# A minibinder against a glutaredoxin domain-containing protein

The target is a glutaredoxin domain-containing protein from Planctomycetota, and the sequence used may be one domain of it.

Target sequence: MNPTGELLVFTQETCPKCDEAKKKLKAAGMEYKEIRVDTIEGRAEFALHISSINTTPAFYYNGAEYRKVEDVLKQRGK

Starting minibinder, 84 residues: SDREAQRLVDRRVREIRKALAPIDRVVGGMSRSQVENAAVTAIRMAKNDAEGKQVFEAVMERLVKKAPALEPVYRRIKRALFHS

Predicted starting complex, target first:
Amino acid sequence: MNPTGELLVFTQETCPKCDEAKKKLKAAGMEYKEIRVDTIEGRAEFALHISSINTTPAFYYNGAEYRKVEDVLKQRGK
Amino acid sequence: SDREAQRLVDRRVREIRKALAPIDRVVGGMSRSQVENAAVTAIRMAKNDAEGKQVFEAVMERLVKKAPALEPVYRRIKRALFHS
Repeated sequence: MNPTGELLVFTQETCPKCDEAKKKLKAAGMEYKEIRVDTIEGRAEFALHISSINTTPAFYYNGAEYRKVEDVLKQRGK
Repeated sequence: SDREAQRLVDRRVREIRKALAPIDRVVGGMSRSQVENAAVTAIRMAKNDAEGKQVFEAVMERLVKKAPALEPVYRRIKRALFHS
């Protein structure tokens, strides 16, 4: 179960878009928890939070899933 | 072959959906569709069959903790998927 206010970023190895998203989050000063879907536990967490996205990166924030880091950044401070 | 692996995945997805079909709309605050999607995602994203089993079990154990009524369905699915 994911606490309210925690940003989950689902990533995998060899993922340029994941690397770019993490850079953007760090540059914006937005804290996040990275969940590697290369692991059994990460795959399970992905399956429990993400319903309509089947690619990485994927983002889960305040009960909603997002495909683009920019859309998550719009939610910052709300 | 890749085609044979895909047929196995598709068969397993059908078994999951079949086992969940009798469940009413809401179990422990979750819809059948939410439970189904989590279980199906576990199978479809797996790199191989052994990983698929492990991820599926991890997902279902978490769901059963939230909704104990799923335990009999979980046991039925596990038996159907991993005993042939």

The site centres on a target helix running from I40 to L48, together with the loop after it. The helix presents nonpolar I40, A44, F46, A47 and L48 alongside charged R43 and E45, and the binder meets it mainly with helices 2 and 3. Every structure and binding effect described here is predicted by computation, not measured. Each design is built on the best design so far, initially the starting sequence, and compared with it.

## The binder's face along the target helix

Design 1 makes M45Y and E51Y. The binder's M45 lies against the target's F46 and has a backbone hydrogen bond to R43, while its E51 forms a salt bridge with R43. The pair is predicted to be neutral and is not kept. Y45 now rests on the target's R43 and Y51 on I40, but the binder's N37 loses the target's S51, and V55 loses I40. New aromatic packing may roughly offset the lost interactions.

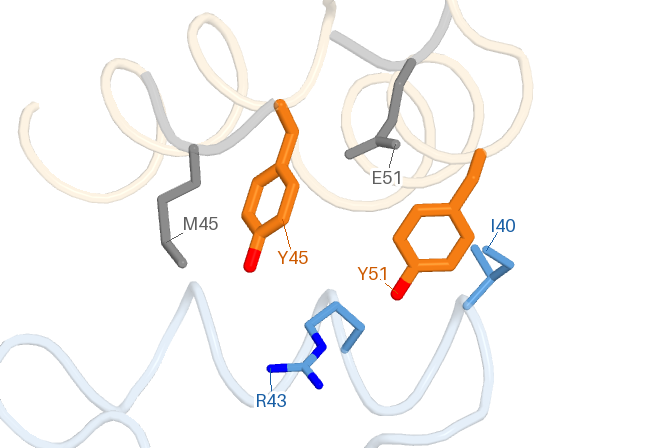
M45Y and E51Y by the target's I40 and R43, with the old binder laid onto the new pose; old side chains are gray, new ones orange and target residues blue. Dashes in these pictures mark polar contacts in a single prediction; the text counts only contacts that most of the models share.

Design 2 combines V55Q, V59M and L63W along helix 3, where the original residues touch the target's I40 and R43, A44, and L48, respectively. Predicted affinity is far lower. The binder cannot be placed reliably, so there are no new contacts to read. All three side chains grow, and crowding is a plausible cause.

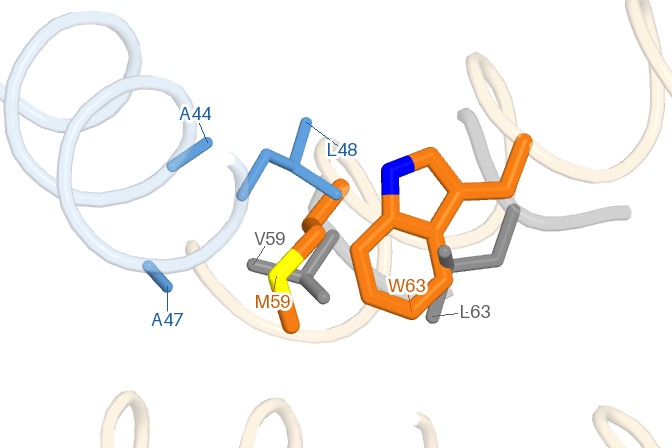
L63W and V59M, laid onto the earlier pose, near the target's A44, A47 and L48.

In design 3, A38E replaces an alanine that only grazes the target's A47 and L48, and R62L replaces an arginine that contacts A44 and L48 and pairs with E45. The result is far inferior by the score, with an uncertain binding mode. Leucine cannot form the salt bridge, and glutamate brings charge near a nonpolar patch; either could be responsible.

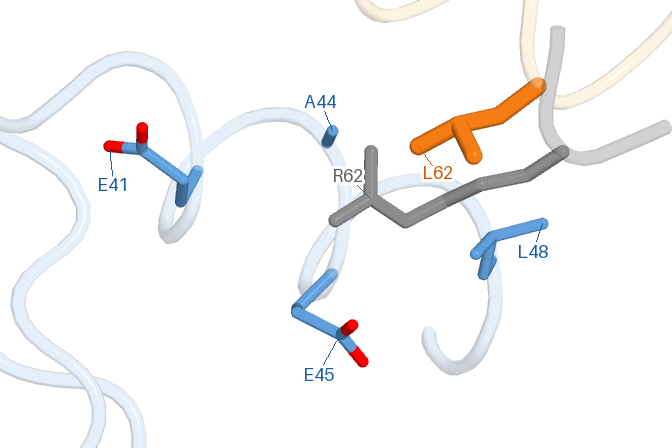
R62L beside the target's E41, A44, E45 and L48.

Design 4 carries A38S, E51L and V59N, altering the marginal contact with the target's A47 and L48, the salt bridge to R43 and the packing against A44. These substitutions are predicted to be strongly deleterious, and no dependable pose emerges. Polar groups may be poorly suited to the target's alanines, though the individual effects cannot be separated.

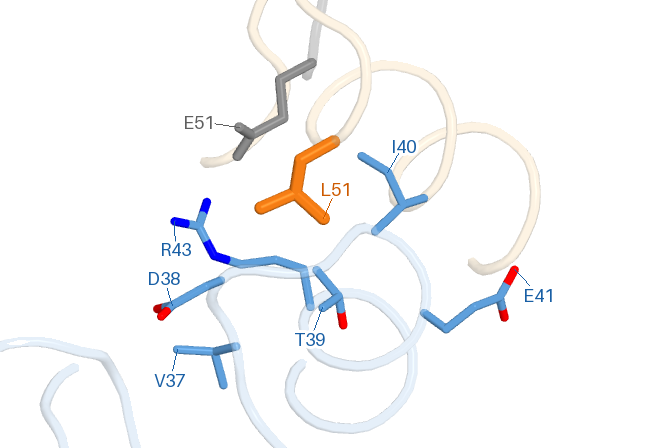
E51L, laid onto the earlier pose, near the target's D38, I40 and R43.

E51V, Q54V and V55T make up design 5. The three original residues surround the target's I40 and R43: E51 pairs with the arginine, Q54 touches the isoleucine, and V55 touches both. Predicted affinity falls sharply, and the complex is poorly defined. All three replacements are β-branched, which tends to disfavor a helix, and threonine adds a hydroxyl to a nonpolar contact. Both effects may contribute.

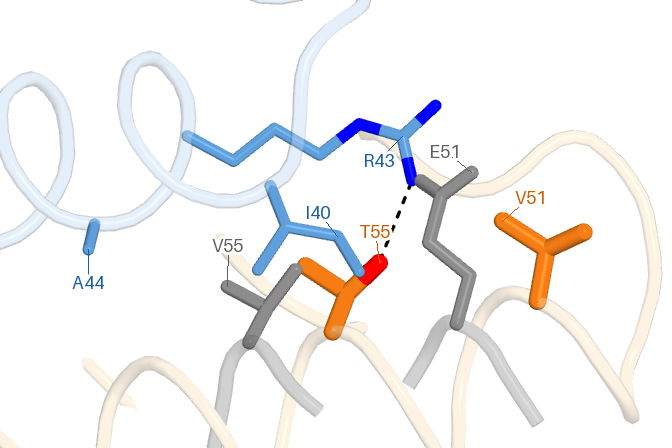
V55T and E51V near the target's I40, R43 and A44.

## Helix 3, from the target's I40 to L48

Design 6 has only A58L, at an alanine that scarcely reaches the target's I40 and A44. It is about level by the score and is not carried forward. L58 does settle against the target's A44, so there seems to be room for it, but that contact brings no evident gain here.

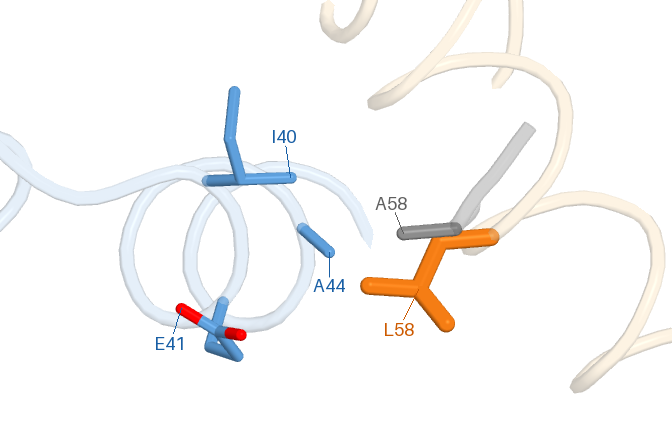
A58L near the target's I40, E41 and A44.

Design 7 introduces A38W, V55F and V59F. The small residues they replace face the target's A47 and L48, I40 and R43, and A44, respectively. The combination is predicted to be highly deleterious, leaving the binder's position unresolved. Three large rings probably cannot fit between such closely apposed helices, however hydrophobic they are.

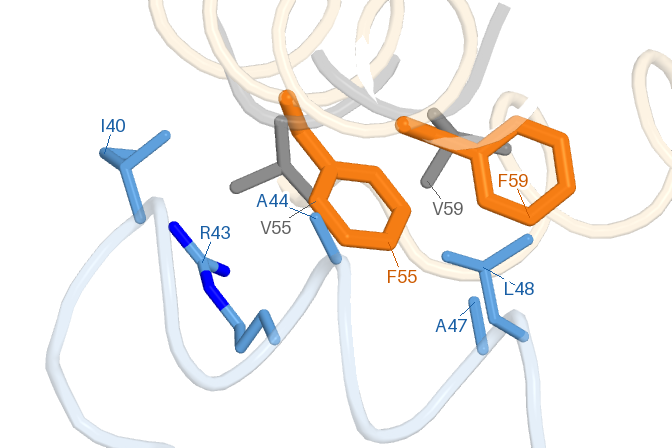
V55F and V59F by the target's I40, R43, A44, A47 and L48.

Design 8 pairs E51I, at the partner of the target's R43, with L63F, at a leucine resting against L48. By the score it is far inferior, and it yields no trustworthy pose. Design 1 gave up the same salt bridge without a net penalty, so lost charge may not be the whole explanation. The shape of either replacement could matter.

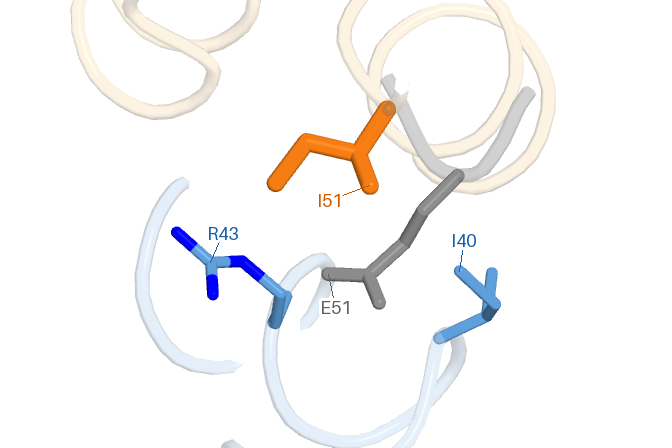
E51I near the target's I40 and R43.

Design 9 makes V55R alone, at the valine that contacts the target's I40 and R43. Predicted affinity is much lower, with no reliable placement of the binder. This isolates position 55 as sensitive. A long cationic side chain probably suits neither the nonpolar I40 nor the positive R43.

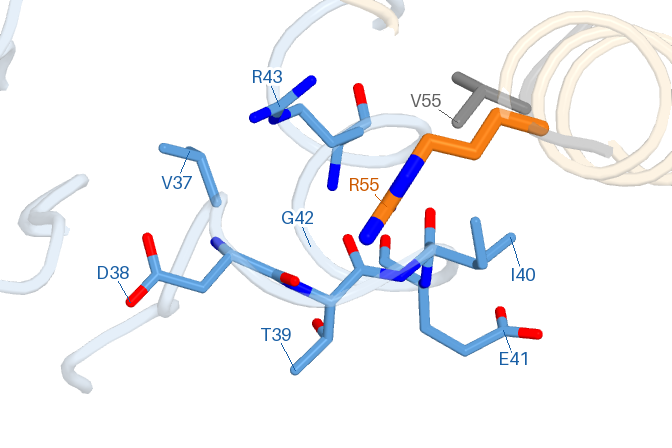
V55R, laid onto the earlier pose, near the target's D38, I40, E41 and R43.

In design 10, R62N replaces the arginine that lies over the target's A44 and L48 and bridges to E45. This single substitution is predicted to be strongly deleterious, and the docking becomes uncertain. Arginine offers an aliphatic stem for packing and a charged tip for pairing. Short, neutral asparagine presumably fills neither role.

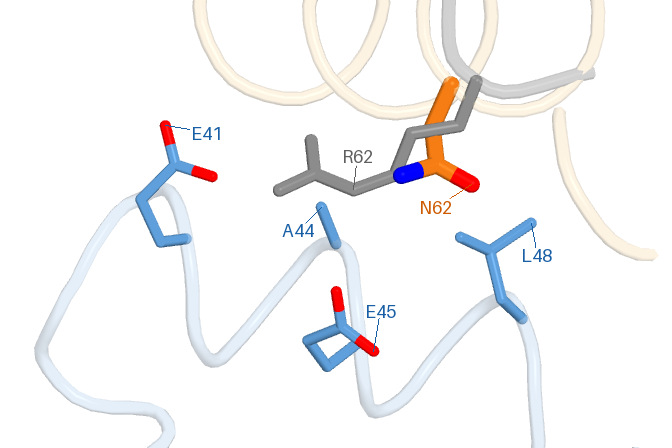
R62N, laid onto the earlier pose, near the target's E41, A44, E45 and L48.

Design 11 combines R62Q with L63Y, changing the partner of the target's E45 and two residues that touch L48. It is far inferior by the score and has no well-defined binding mode. Each design that removes R62 has fared poorly, consistent with a need for its charge and reach, although tyrosine may add a penalty of its own.

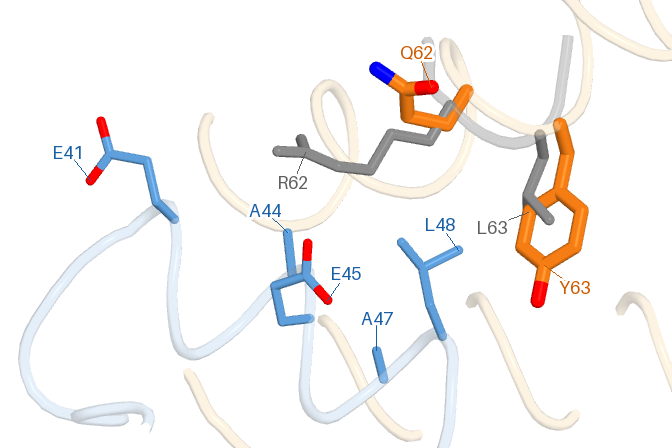
R62Q and L63Y by the target's A44, E45, A47 and L48.

## Helix 2 and the neighboring contacts

Design 12 makes T41K in helix 2, where threonine sits against the target's F46 and A47. Predicted affinity is far higher, and this becomes the best design so far. K41 keeps both contacts, reaches the target's I50, and hydrogen-bonds to N54 and the backbone of I53. Elsewhere, the binder's M45 gains packing against the target's R43 and V59 against L48, while N37 loses S51. Lysine probably works because its stem covers nonpolar surface while its amino group reaches acceptors in the loop.

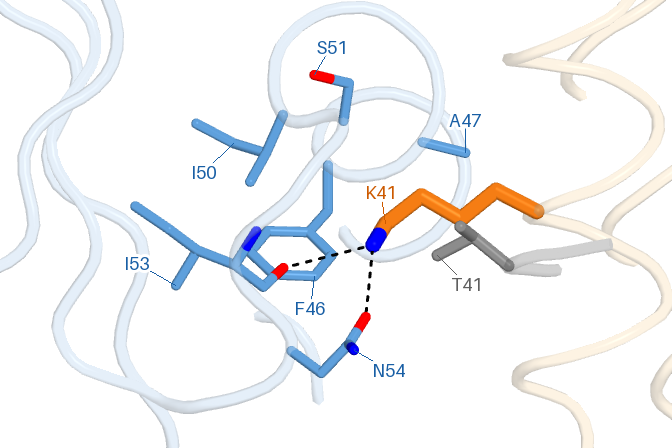
T41K with the target's F46, A47, I50, I53 and N54.

Design 13 adds K47R and V55I. In the best design so far, the binder's loop residue K47 has no persistent contact, and V55 touches the target's I40 and R43. The pair is predicted to be beneficial, and both are kept. I55 has the same partners as valine, and its extra carbon may fill the space better. R47 approaches the target's R43 despite their like charges; arginines can stack, which might offset repulsion. Neither substitution can be credited separately.

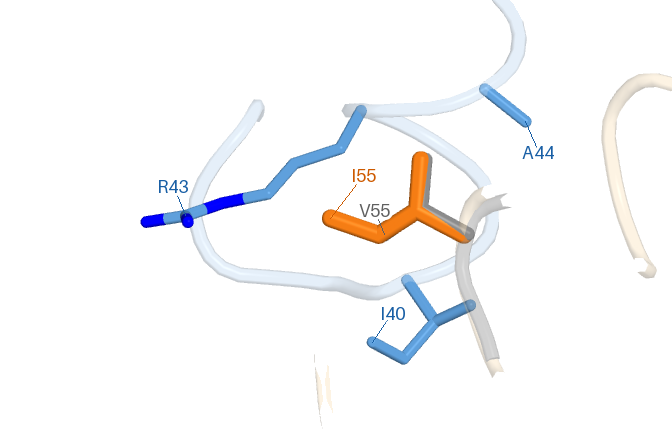
V55I by the target's I40, R43 and A44.

Design 14 tries A38S, K41F and I55H. Here A38 contacts the target's L48, K41 spans F46, A47 and I50 and hydrogen-bonds to the loop, and I55 meets I40 and R43. Predicted affinity drops steeply, and the pose is no longer dependable. Phenylalanine cannot make lysine's side-chain hydrogen bonds, while serine and histidine put polar groups into nonpolar contacts. Any of these could account for the loss.

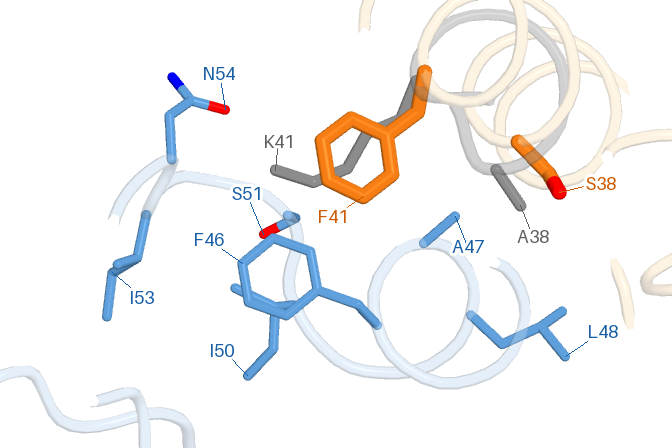
K41F and A38S, laid onto the earlier pose, near the target's F46, A47, L48, I50, I53 and N54.

## The rim of the interface and positions outside it

Design 15 brings together R11W, A58L and I77L. The binder's R11 in helix 1 and I77 in helix 4 make no lasting contact, and A58 just brushes the target's I40 and A44. This design is superior by the score, and all three substitutions are carried forward. W11 and L77 still have no steady partner, whereas L58 contacts both I40 and A44. The binder also gains contacts from E51 to the target's I40 and from I55 to A44, and a backbone hydrogen bond from M45 to R43. Tighter packing is a plausible reason, but A58L alone was neutral in design 6, so the changed background or the distant substitutions may matter.

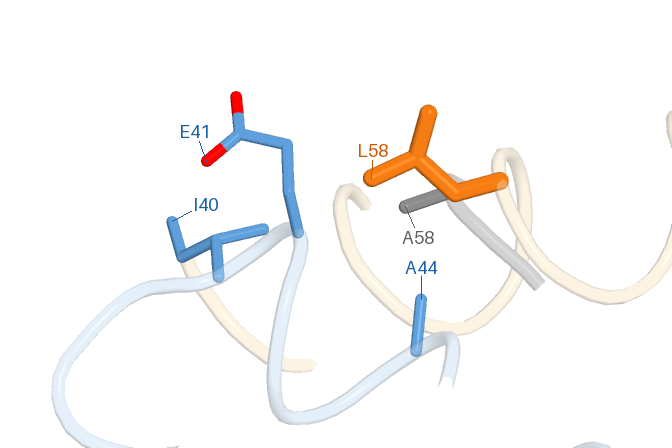
A58L beside the target's I40, E41 and A44.

Design 16 makes R47E, reversing the charge of a binder residue that now lies against the target's R43. Predicted affinity is lower, and R47 stays. E47 hardly touches R43 and forms no salt bridge with it. The arginine's packing appears to be worth more than an opposite charge that fails to engage.

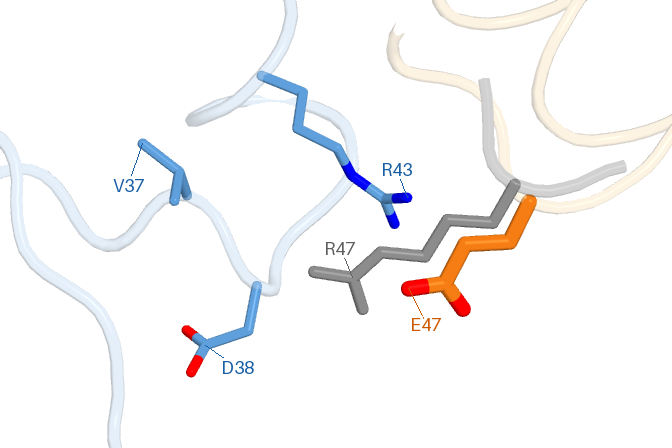
R47E near the target's V37, D38 and R43.

Design 17 carries A19E in helix 1, V26N in a loop and A69S in helix 4, none at a residue in steady contact with the target. Together they are predicted to be neutral and are not adopted. The new residues also stay clear of the interface, which likely explains the lack of effect.

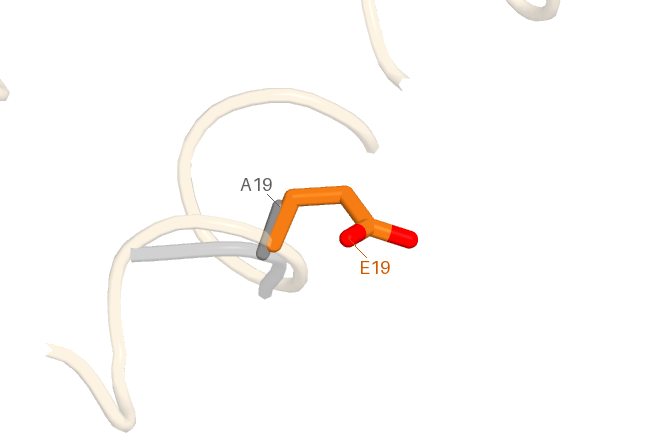
A19E, with no target residue close enough to be drawn.

## The complete interface

The best design overall is design 15, which carries R11W, T41K, K47R, V55I, A58L and I77L. It is far superior to the start by the score, and its interface is predicted with confidence.

Final sequence: SDREAQRLVDWRVREIRKALAPIDRVVGGMSRSQVENAAVKAIRMARNDAEGKQIFELVMERLVKKAPALEPVYRRLKRALFHS

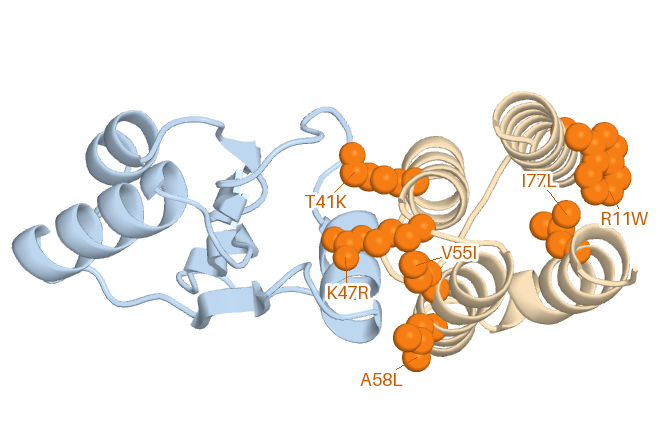
The whole final complex, with the target pale blue, the binder pale orange and side chains that differ from the start as orange spheres.

The predictions favor a close-fitting aliphatic surface over the target's I40, A44 and L48, supplied by the binder's I55, L58, V59 and L63, with A38 and Q54 at the margins. Around it they favor long side chains that combine packing with polar interactions. The clearest cases are lysine at binder position 41, crossing the target's F46, A47 and I50 to hydrogen-bond with I53 and N54, and arginine at 62, covering L48 and pairing with E45. The binder's M45, R47 and E51 surround the target's R43, although tyrosines at 45 and 51 were tolerated together in the starting background.

The predictions disfavor arginine at binder position 55, asparagine in place of R62, and glutamate at 47, however attractive its charge looks. Aromatic or polar residues at 38, 55, 59 and 63 also appear best avoided, though that evidence comes mostly from combined substitutions.